User: The target is a DUF2203 family protein from Actinomycetota: MSEEHAFTVEEANGLIPELSRALVAIRDAHREILAGAQPFRRRAPTDGGGRQPDGYWEAMATLRRELEGLIGKGIVLRDAETGLIDFPSRRDDREVFLCWRLGEKQVGYWHGPESGFAGRRPL
The starting binder is a nanobody, numbered sequentially along its chain: QVQLVESGGGLVQAGGSLRLSCAASGLTEFVLYIGWFRQAPGKEREFVAAISYDGKTIYADSVKGRFTISRDNSKNTQYLQMNSLKPEDTAVYYCAAIFSRRPRSASYYAYWGQGTQVTVSS

A model of the two together, with the target as the first chain:
Amino acid sequence: MSEEHAFTVEEANGLIPELSRALVAIRDAHREILAGAQPFRRRAPTDGGGRQPDGYWEAMATLRRELEGLIGKGIVLRDAETGLIDFPSRRDDREVFLCWRLGEKQVGYWHGPESGFAGRRPL
Amino acid sequence: QVQLVESGGGLVQAGGSLRLSCAASGLTEFVLYIGWFRQAPGKEREFVAAISYDGKTIYADSVKGRFTISRDNSKNTQYLQMNSLKPEDTAVYYCAAIFSRRPRSASYYAYWGQGTQVTVSS
């Protein structure tokens, strides 16, 4: 799928069940990676001499796989913690983004290339 | 999340050189490009250069041949060497990180630094 693909609202909505699962996985993996990297944990005695927890490497693999999936579809991740994404789209022959956040039932907003979530407008 | 901190800006005479640094931290292993943009007062933010994690470089025509972007993966730091500076290069320079294959488009960048001022006097 090319970076130049323009999504319709229907196409984006059809992906929401898959993307909801992917974004939960990304968020959970991101949280796990950050927890494993905290400085005070590196100073504490460990069973394995300072090695990362086993879940850290599985979280890295999950994040890589899910991000590669988004990139391959041409979807732009904006915020891993909140699950905010943009779908490149077109409106009146201009490039725009369809804006969706994890937990929203469907794509209901768009914004221009110079604005973001705070400036999004209803479809 | 990715955090980016620029440094190395300053005042320099026309014809001079500066090297900007962009130190990246956080979830940097999945960033496709680090890019540099600049913004002069009253103007839109403009693409300058970008480098991919495997070393591919892209330049705006206005800086090609004068600016060189490079990367030190061991320090998770990117550099913009700016030579033959002109008063027209005066701007706030921002580094940014992108997770898509559109490195020239500012609207696709997810994380931005706070910027470093470059002033080129005649």
Where does it sit?

Model: Its CDR1 and CDR3 loops cover target helices bearing His30, Met60, Leu63, Leu67 and Ile71, along with strand residues including Val76 through Asp79, Pro88 and Phe97. Every structure and outcome here is a computed prediction, with nothing measured in a lab.

User: Take the binder's serine 107 to threonine, in CDR3. Is predicted binding stronger or weaker?

Model: Weaker. Both residues hydrogen-bond through their backbone to target Arg78 and rest against target Phe97 and Pro113. The contacts don't explain the loss, so the starting sequence remains the working design without a clear structural reason.

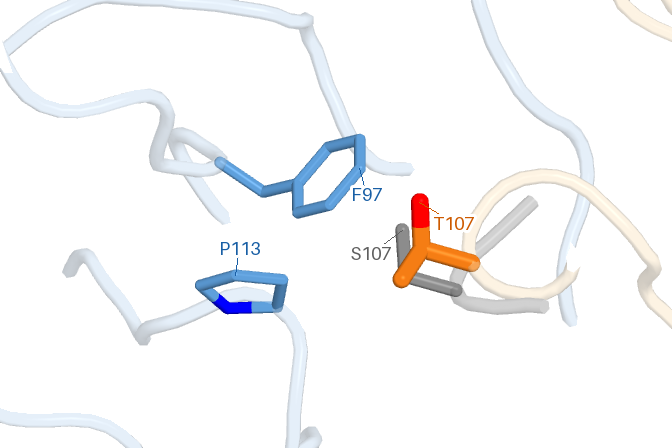
Serine 107 to threonine near target Phe97 and Pro113, with the old side chain gray, the new one orange and target residues blue. Here and below, any dashes link polar atoms that lie close in one sampled model; the text follows the consensus of the predictions, so the two can differ.

User: Would tyrosine 109 to threonine, also in CDR3, be expected to loosen the grip?

Model: Yes, greatly. Tyr109 makes a backbone hydrogen bond to target Arg78, and the variant cannot be placed reliably. Threonine has the same backbone, so the ring may be supporting the loop's shape.

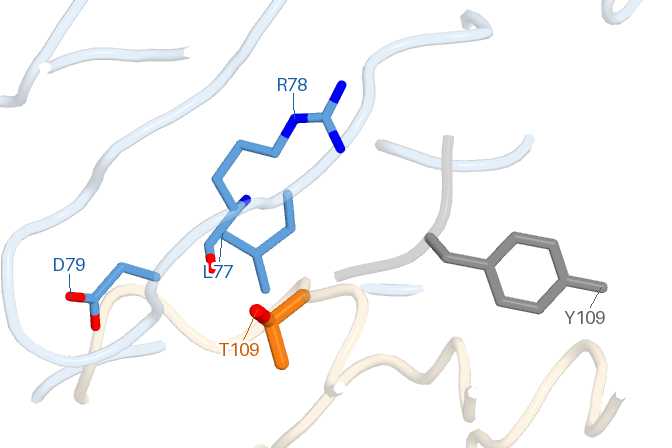
Tyrosine 109 to threonine, overlaid on the earlier pose, near target Leu77, Arg78 and Asp79.

User: Is predicted binding gained or reduced with glutamate 29 to isoleucine in CDR1, plus arginine 101 to tyrosine and serine 107 to glycine in CDR3?

Model: Reduced. Position 29 leaves target Met60, and position 101 keeps target Ile71 but loses Glu3. Gly107 retains the backbone bond while giving up target Phe97 and Pro113. New contacts elsewhere apparently don't compensate, and no single change can be blamed.

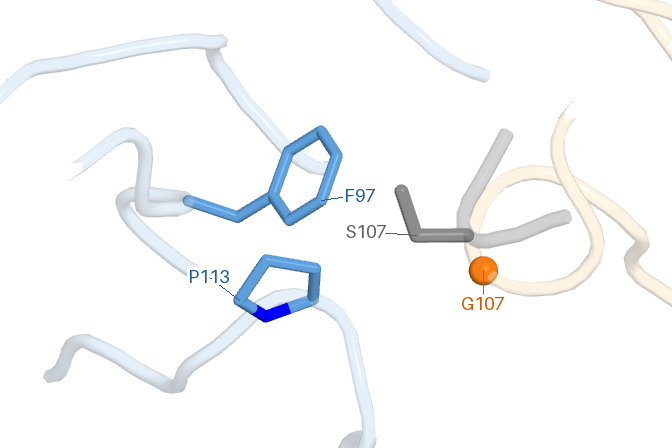
Serine 107 to glycine near target Phe97 and Pro113.

User: Up, down or flat: what is the prediction for aspartate 54 to serine, in CDR2?

Model: Flat. Neither residue holds a steady contact with the target, which may be why removing the charge matters little. Asp54 stays.

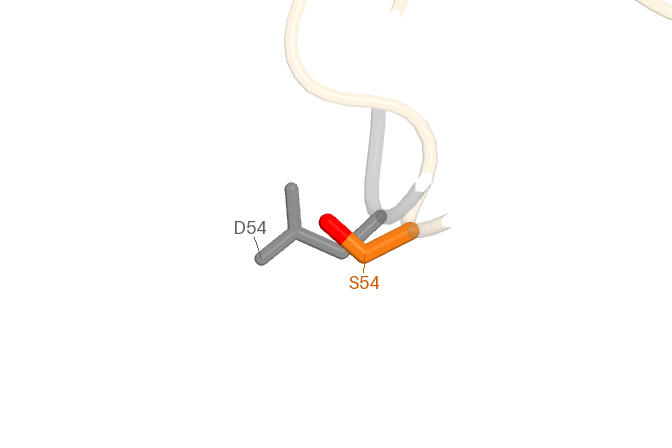
Aspartate 54 to serine, with no target residue close enough to draw.

User: Does serine 107 to glutamate bind better or worse than the working design in the model?

Model: Worse. The existing contacts survive, but the new negative charge lies near target Glu95. Repulsion may contribute, though neutral threonine also does worse, suggesting this spot favors serine's small size.

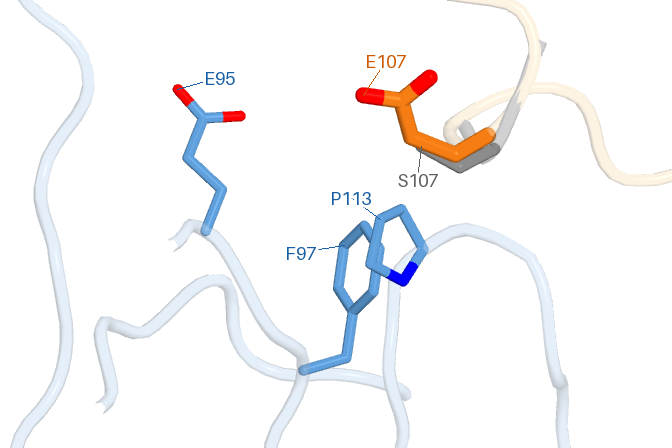
Serine 107 to glutamate near target Glu95, Phe97 and Pro113.

User: With leucine 27 to aspartate, in CDR1, is computed binding stronger or weaker?

Model: Weaker. Leucine nestles against target His30, Ile33 and Leu63. Aspartate hydrogen-bonds to His30 but loses the other two, and the binder's Phe30 shifts off target Met60 and Arg64. A charge probably suits this greasy patch poorly.

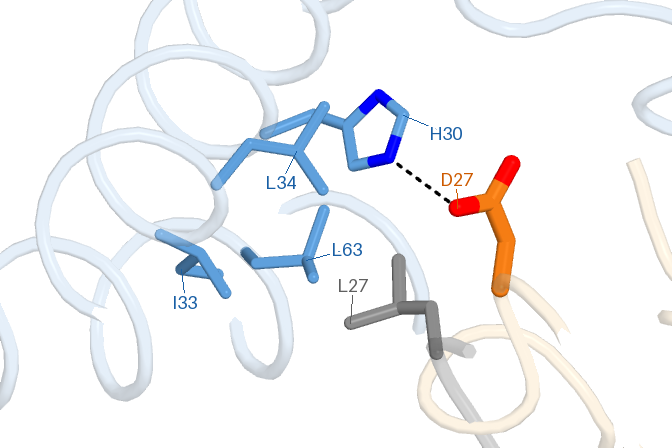
Leucine 27 to aspartate near target His30, Ile33, Leu34 and Leu63.

User: Would the model have tyrosine 108 to leucine, in CDR3, lose grip?

Model: Yes, it loosens. The tyrosine spans target Val76, Pro88 and Phe97, whereas leucine reaches only Phe97. A broad ring seems to cover this nonpolar surface better.

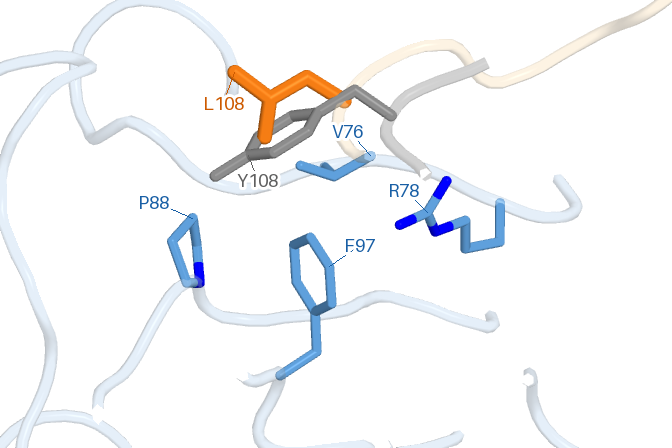
Tyrosine 108 to leucine near target Val76, Arg78, Pro88 and Phe97.

User: Combine serine 100 to threonine, serine 107 to arginine and tyrosine 108 to phenylalanine, all in CDR3. Is predicted binding gained or reduced?

Model: Sharply reduced, with no dependable placement. Ser100 only grazes target Glu3, but Ser107 and Tyr108 both lie against target Phe97. A bulky arginine might crowd that area, though the effects cannot be separated.

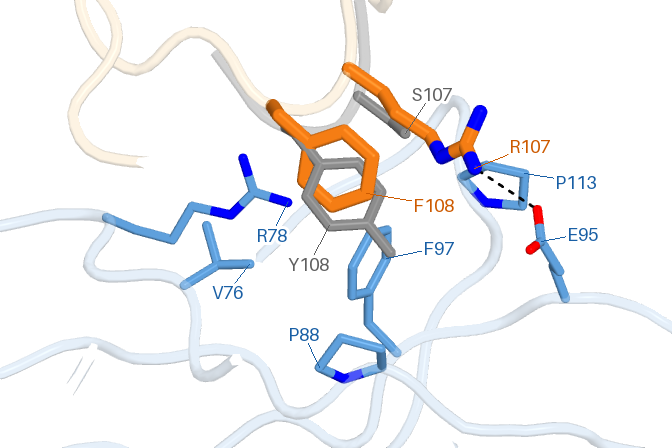
Serine 107 to arginine and tyrosine 108 to phenylalanine near target Val76, Arg78, Pro88, Glu95, Phe97 and Pro113.

User: Does tyrosine 111 to tryptophan, in CDR3, send predicted binding up, down or leave it flat?

Model: Up, and this becomes the working design. Tyrosine brushes target Arg78 and Ala80, while tryptophan makes no lasting contact. However, the binder's Phe99 now settles against target Leu67 and Ile71, so the benefit may be indirect.

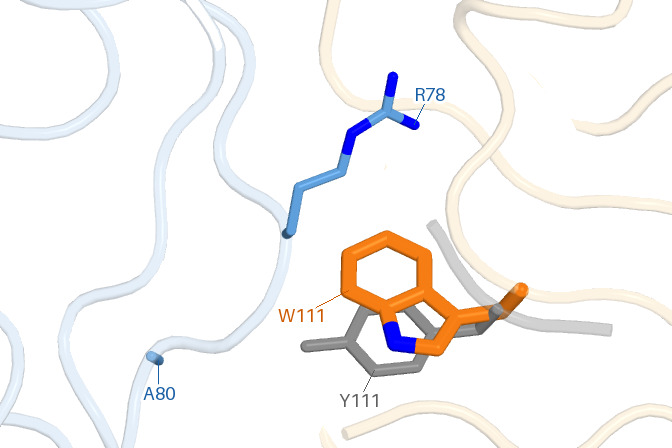
Tyrosine 111 to tryptophan near target Arg78 and Ala80.

User: In CDR3, are phenylalanine 99 to valine, serine 107 to aspartate and alanine 110 to phenylalanine together predicted to be better or worse?

Model: Far worse, and the binder's position becomes uncertain. Valine shortens the side chain covering target Leu67 and Ile71, aspartate may bring a like charge near target Glu95, and phenylalanine adds bulk where alanine skims target Leu77 and Arg78. Any of these could be responsible.

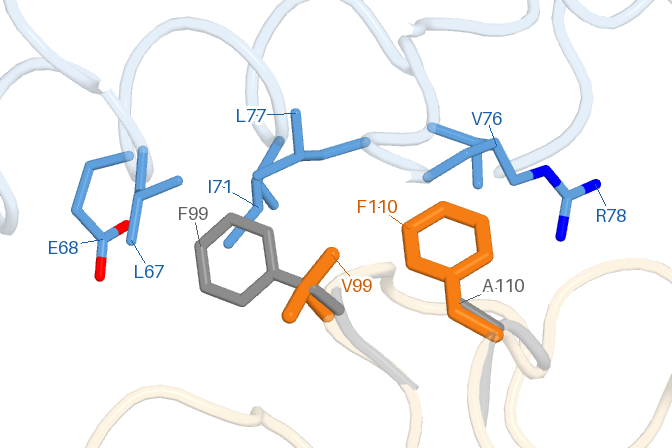
Phenylalanine 99 to valine and alanine 110 to phenylalanine, overlaid on the earlier pose, near target Leu67, Glu68, Ile71, Val76, Leu77 and Arg78.

User: Take phenylalanine 30 to leucine in CDR1, with arginine 102 to lysine and tyrosine 108 to asparagine in CDR3. Stronger or weaker in the model?

Model: Much weaker, with no trustworthy pose. Arg102 is only a fringe contact, but Phe30 covers target Met60, Leu63, Arg64 and Leu67, and Tyr108 covers the strand patch. Losing both rings plausibly undermines both areas, though neither loss is isolated here.

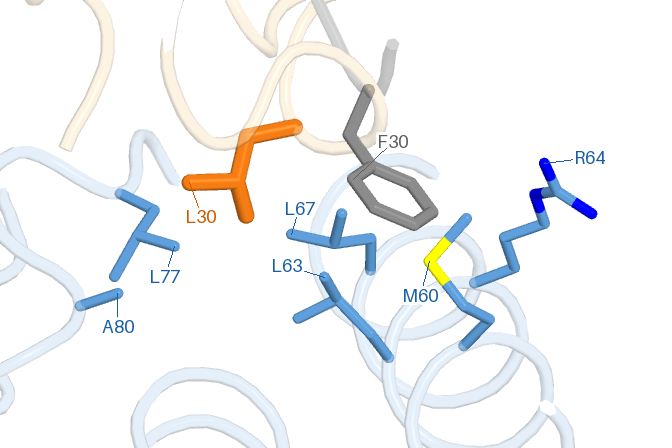
Phenylalanine 30 to leucine near target Met60, Leu63, Arg64, Leu67, Leu77 and Ala80.

User: Would leucine 32 to alanine, in CDR1, be expected to lose grip?

Model: Yes, the grip slackens. Leucine's light touch on target Ile71 disappears, while the binder's Phe99 picks up target Leu77. Such modest shifts don't clearly account for the decline.

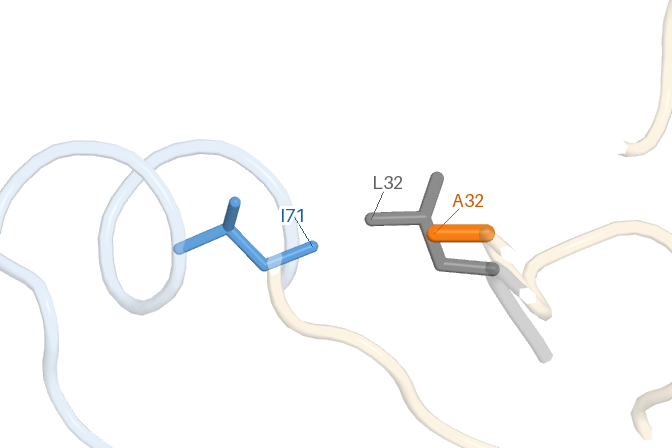
Leucine 32 to alanine near target Ile71.

User: Is modelled binding gained or reduced with phenylalanine 99 to arginine, tyrosine 108 to leucine and tryptophan 111 to phenylalanine, all in CDR3?

Model: Greatly reduced. Arg99 still meets target Leu67 and Ile71, but sets a charge against nonpolar side chains. Leu108 again keeps only target Phe97, and position 111 remains out of steady contact. Leu108 hurts on its own, but the others' share is unknown.

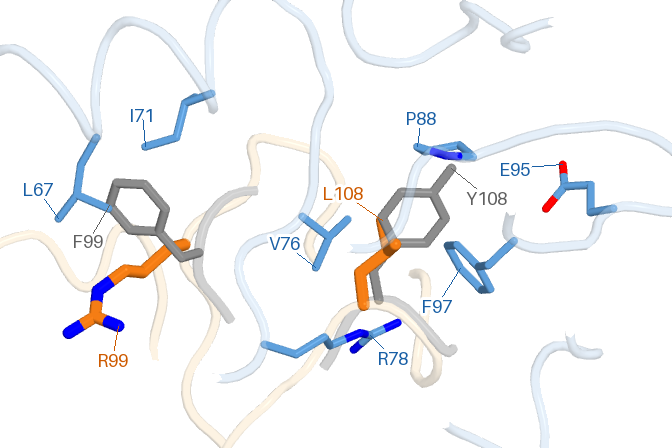
Tyrosine 108 to leucine and phenylalanine 99 to arginine near target Leu67, Ile71, Val76, Arg78, Pro88, Glu95 and Phe97.

User: What about arginine 104 to threonine, alanine 110 to serine and tryptophan 111 back to tyrosine, in CDR3? Is the prediction up, down or flat?

Model: Far up, and all three enter the working design. Where alanine merely skims the strand, Ser110 hydrogen-bonds to the backbone of target Leu77 and presses against Arg78. Tyr111 lightly touches target Arg78, Asp79 and Ala80, while position 104 has no steady contact either way. A small hydroxyl meeting the strand's backbone is an appealing explanation, but no variant isolates it.

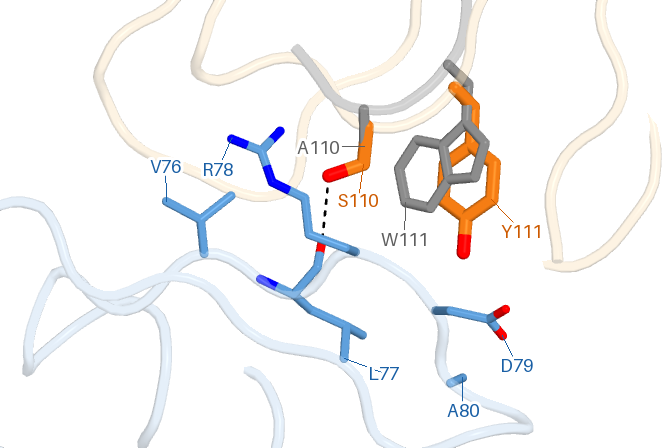
Alanine 110 to serine and tryptophan 111 to tyrosine near target Val76, Leu77, Arg78, Asp79 and Ala80.

User: Does lysine 56 to arginine, in CDR2, leave predicted binding better or worse?

Model: Neither; it looks about equal. The charge is preserved and neither side chain engages the target steadily. Lys56 stays.

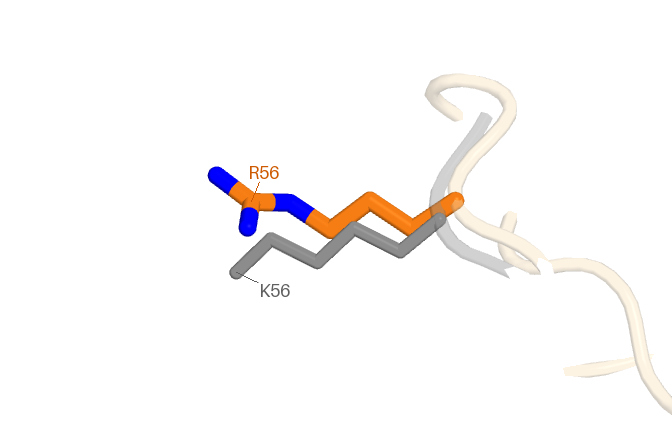
Lysine 56 to arginine, with no target residue close enough to draw.

User: With valine 31 to alanine, in CDR1, is computed binding stronger or weaker?

Model: Stronger, so it is carried forward. Neither residue has a steady target contact. Yet the binder's Leu27 gains target Ala80 and takes over from the binder's Gln1 in making a backbone hydrogen bond to target His30. The binder's Phe99 also regains target Leu67. The smaller residue may let CDR1 settle differently.

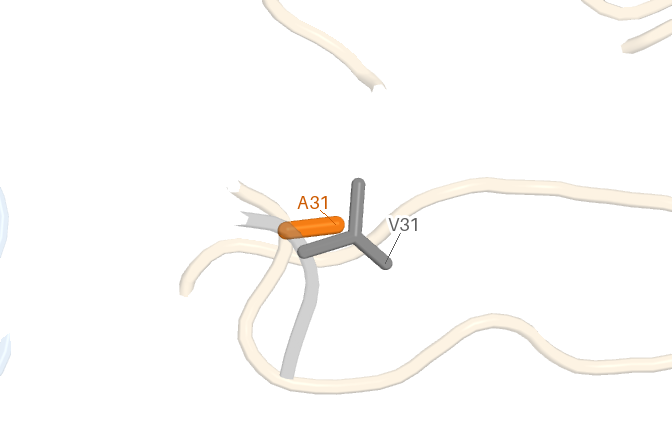
Valine 31 to alanine, with no target residue close enough to draw.

User: Would leucine 32 to serine, in CDR1, loosen the predicted grip?

Model: No, it stays about the same, and Leu32 is retained. Leucine's packing on target Ile71 fades to a graze with serine. Since alanine does worse in an earlier working design, size alone doesn't explain this position.

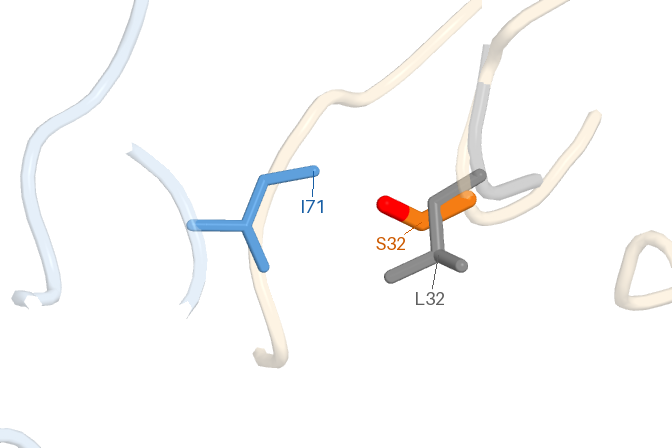
Leucine 32 to serine near target Ile71.

User: Which design comes out best?

Model: The one carrying valine 31 to alanine, arginine 104 to threonine and alanine 110 to serine. It is predicted to bind far better than the start, with a confidently modelled interface.

Its sequence is: QVQLVESGGGLVQAGGSLRLSCAASGLTEFALYIGWFRQAPGKEREFVAAISYDGKTIYADSVKGRFTISRDNSKNTQYLQMNSLKPEDTAVYYCAAIFSRRPTSASYYSYWGQGTQVTVSS

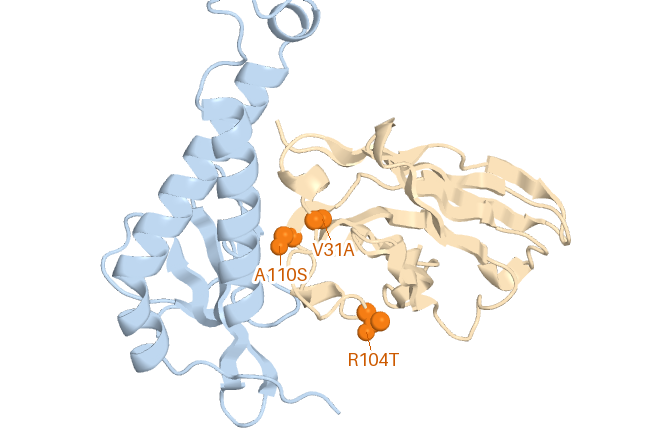
The whole final complex, with the target pale blue, the binder pale orange and side chains that differ from the start as orange spheres.

User: What does this target want from a binder?

Model: The predictions favor nonpolar cover over the helices. That means the binder's Leu27 by target His30 and Leu63, its Phe30 across target Met60 through Leu67, and its Phe99 on target Leu67 and Ile71, although those phenylalanines are only changed in combinations. A small Ala31 seems to help indirectly.

Along the strands, they favor the binder's run of Ser107, Tyr108, Tyr109, Ser110 and Tyr111. Small serines and the tyrosines at 109 and 111 hydrogen-bond to target Leu77, Arg78 and Ala80, while Tyr108's ring covers target Val76, Pro88 and Phe97.

They argue against aspartate at binder position 27, larger or acidic residues at 107, and trading the rings at 108 or 109 for smaller side chains. The changes tried at 54 and 56, away from the interface, make little predicted difference.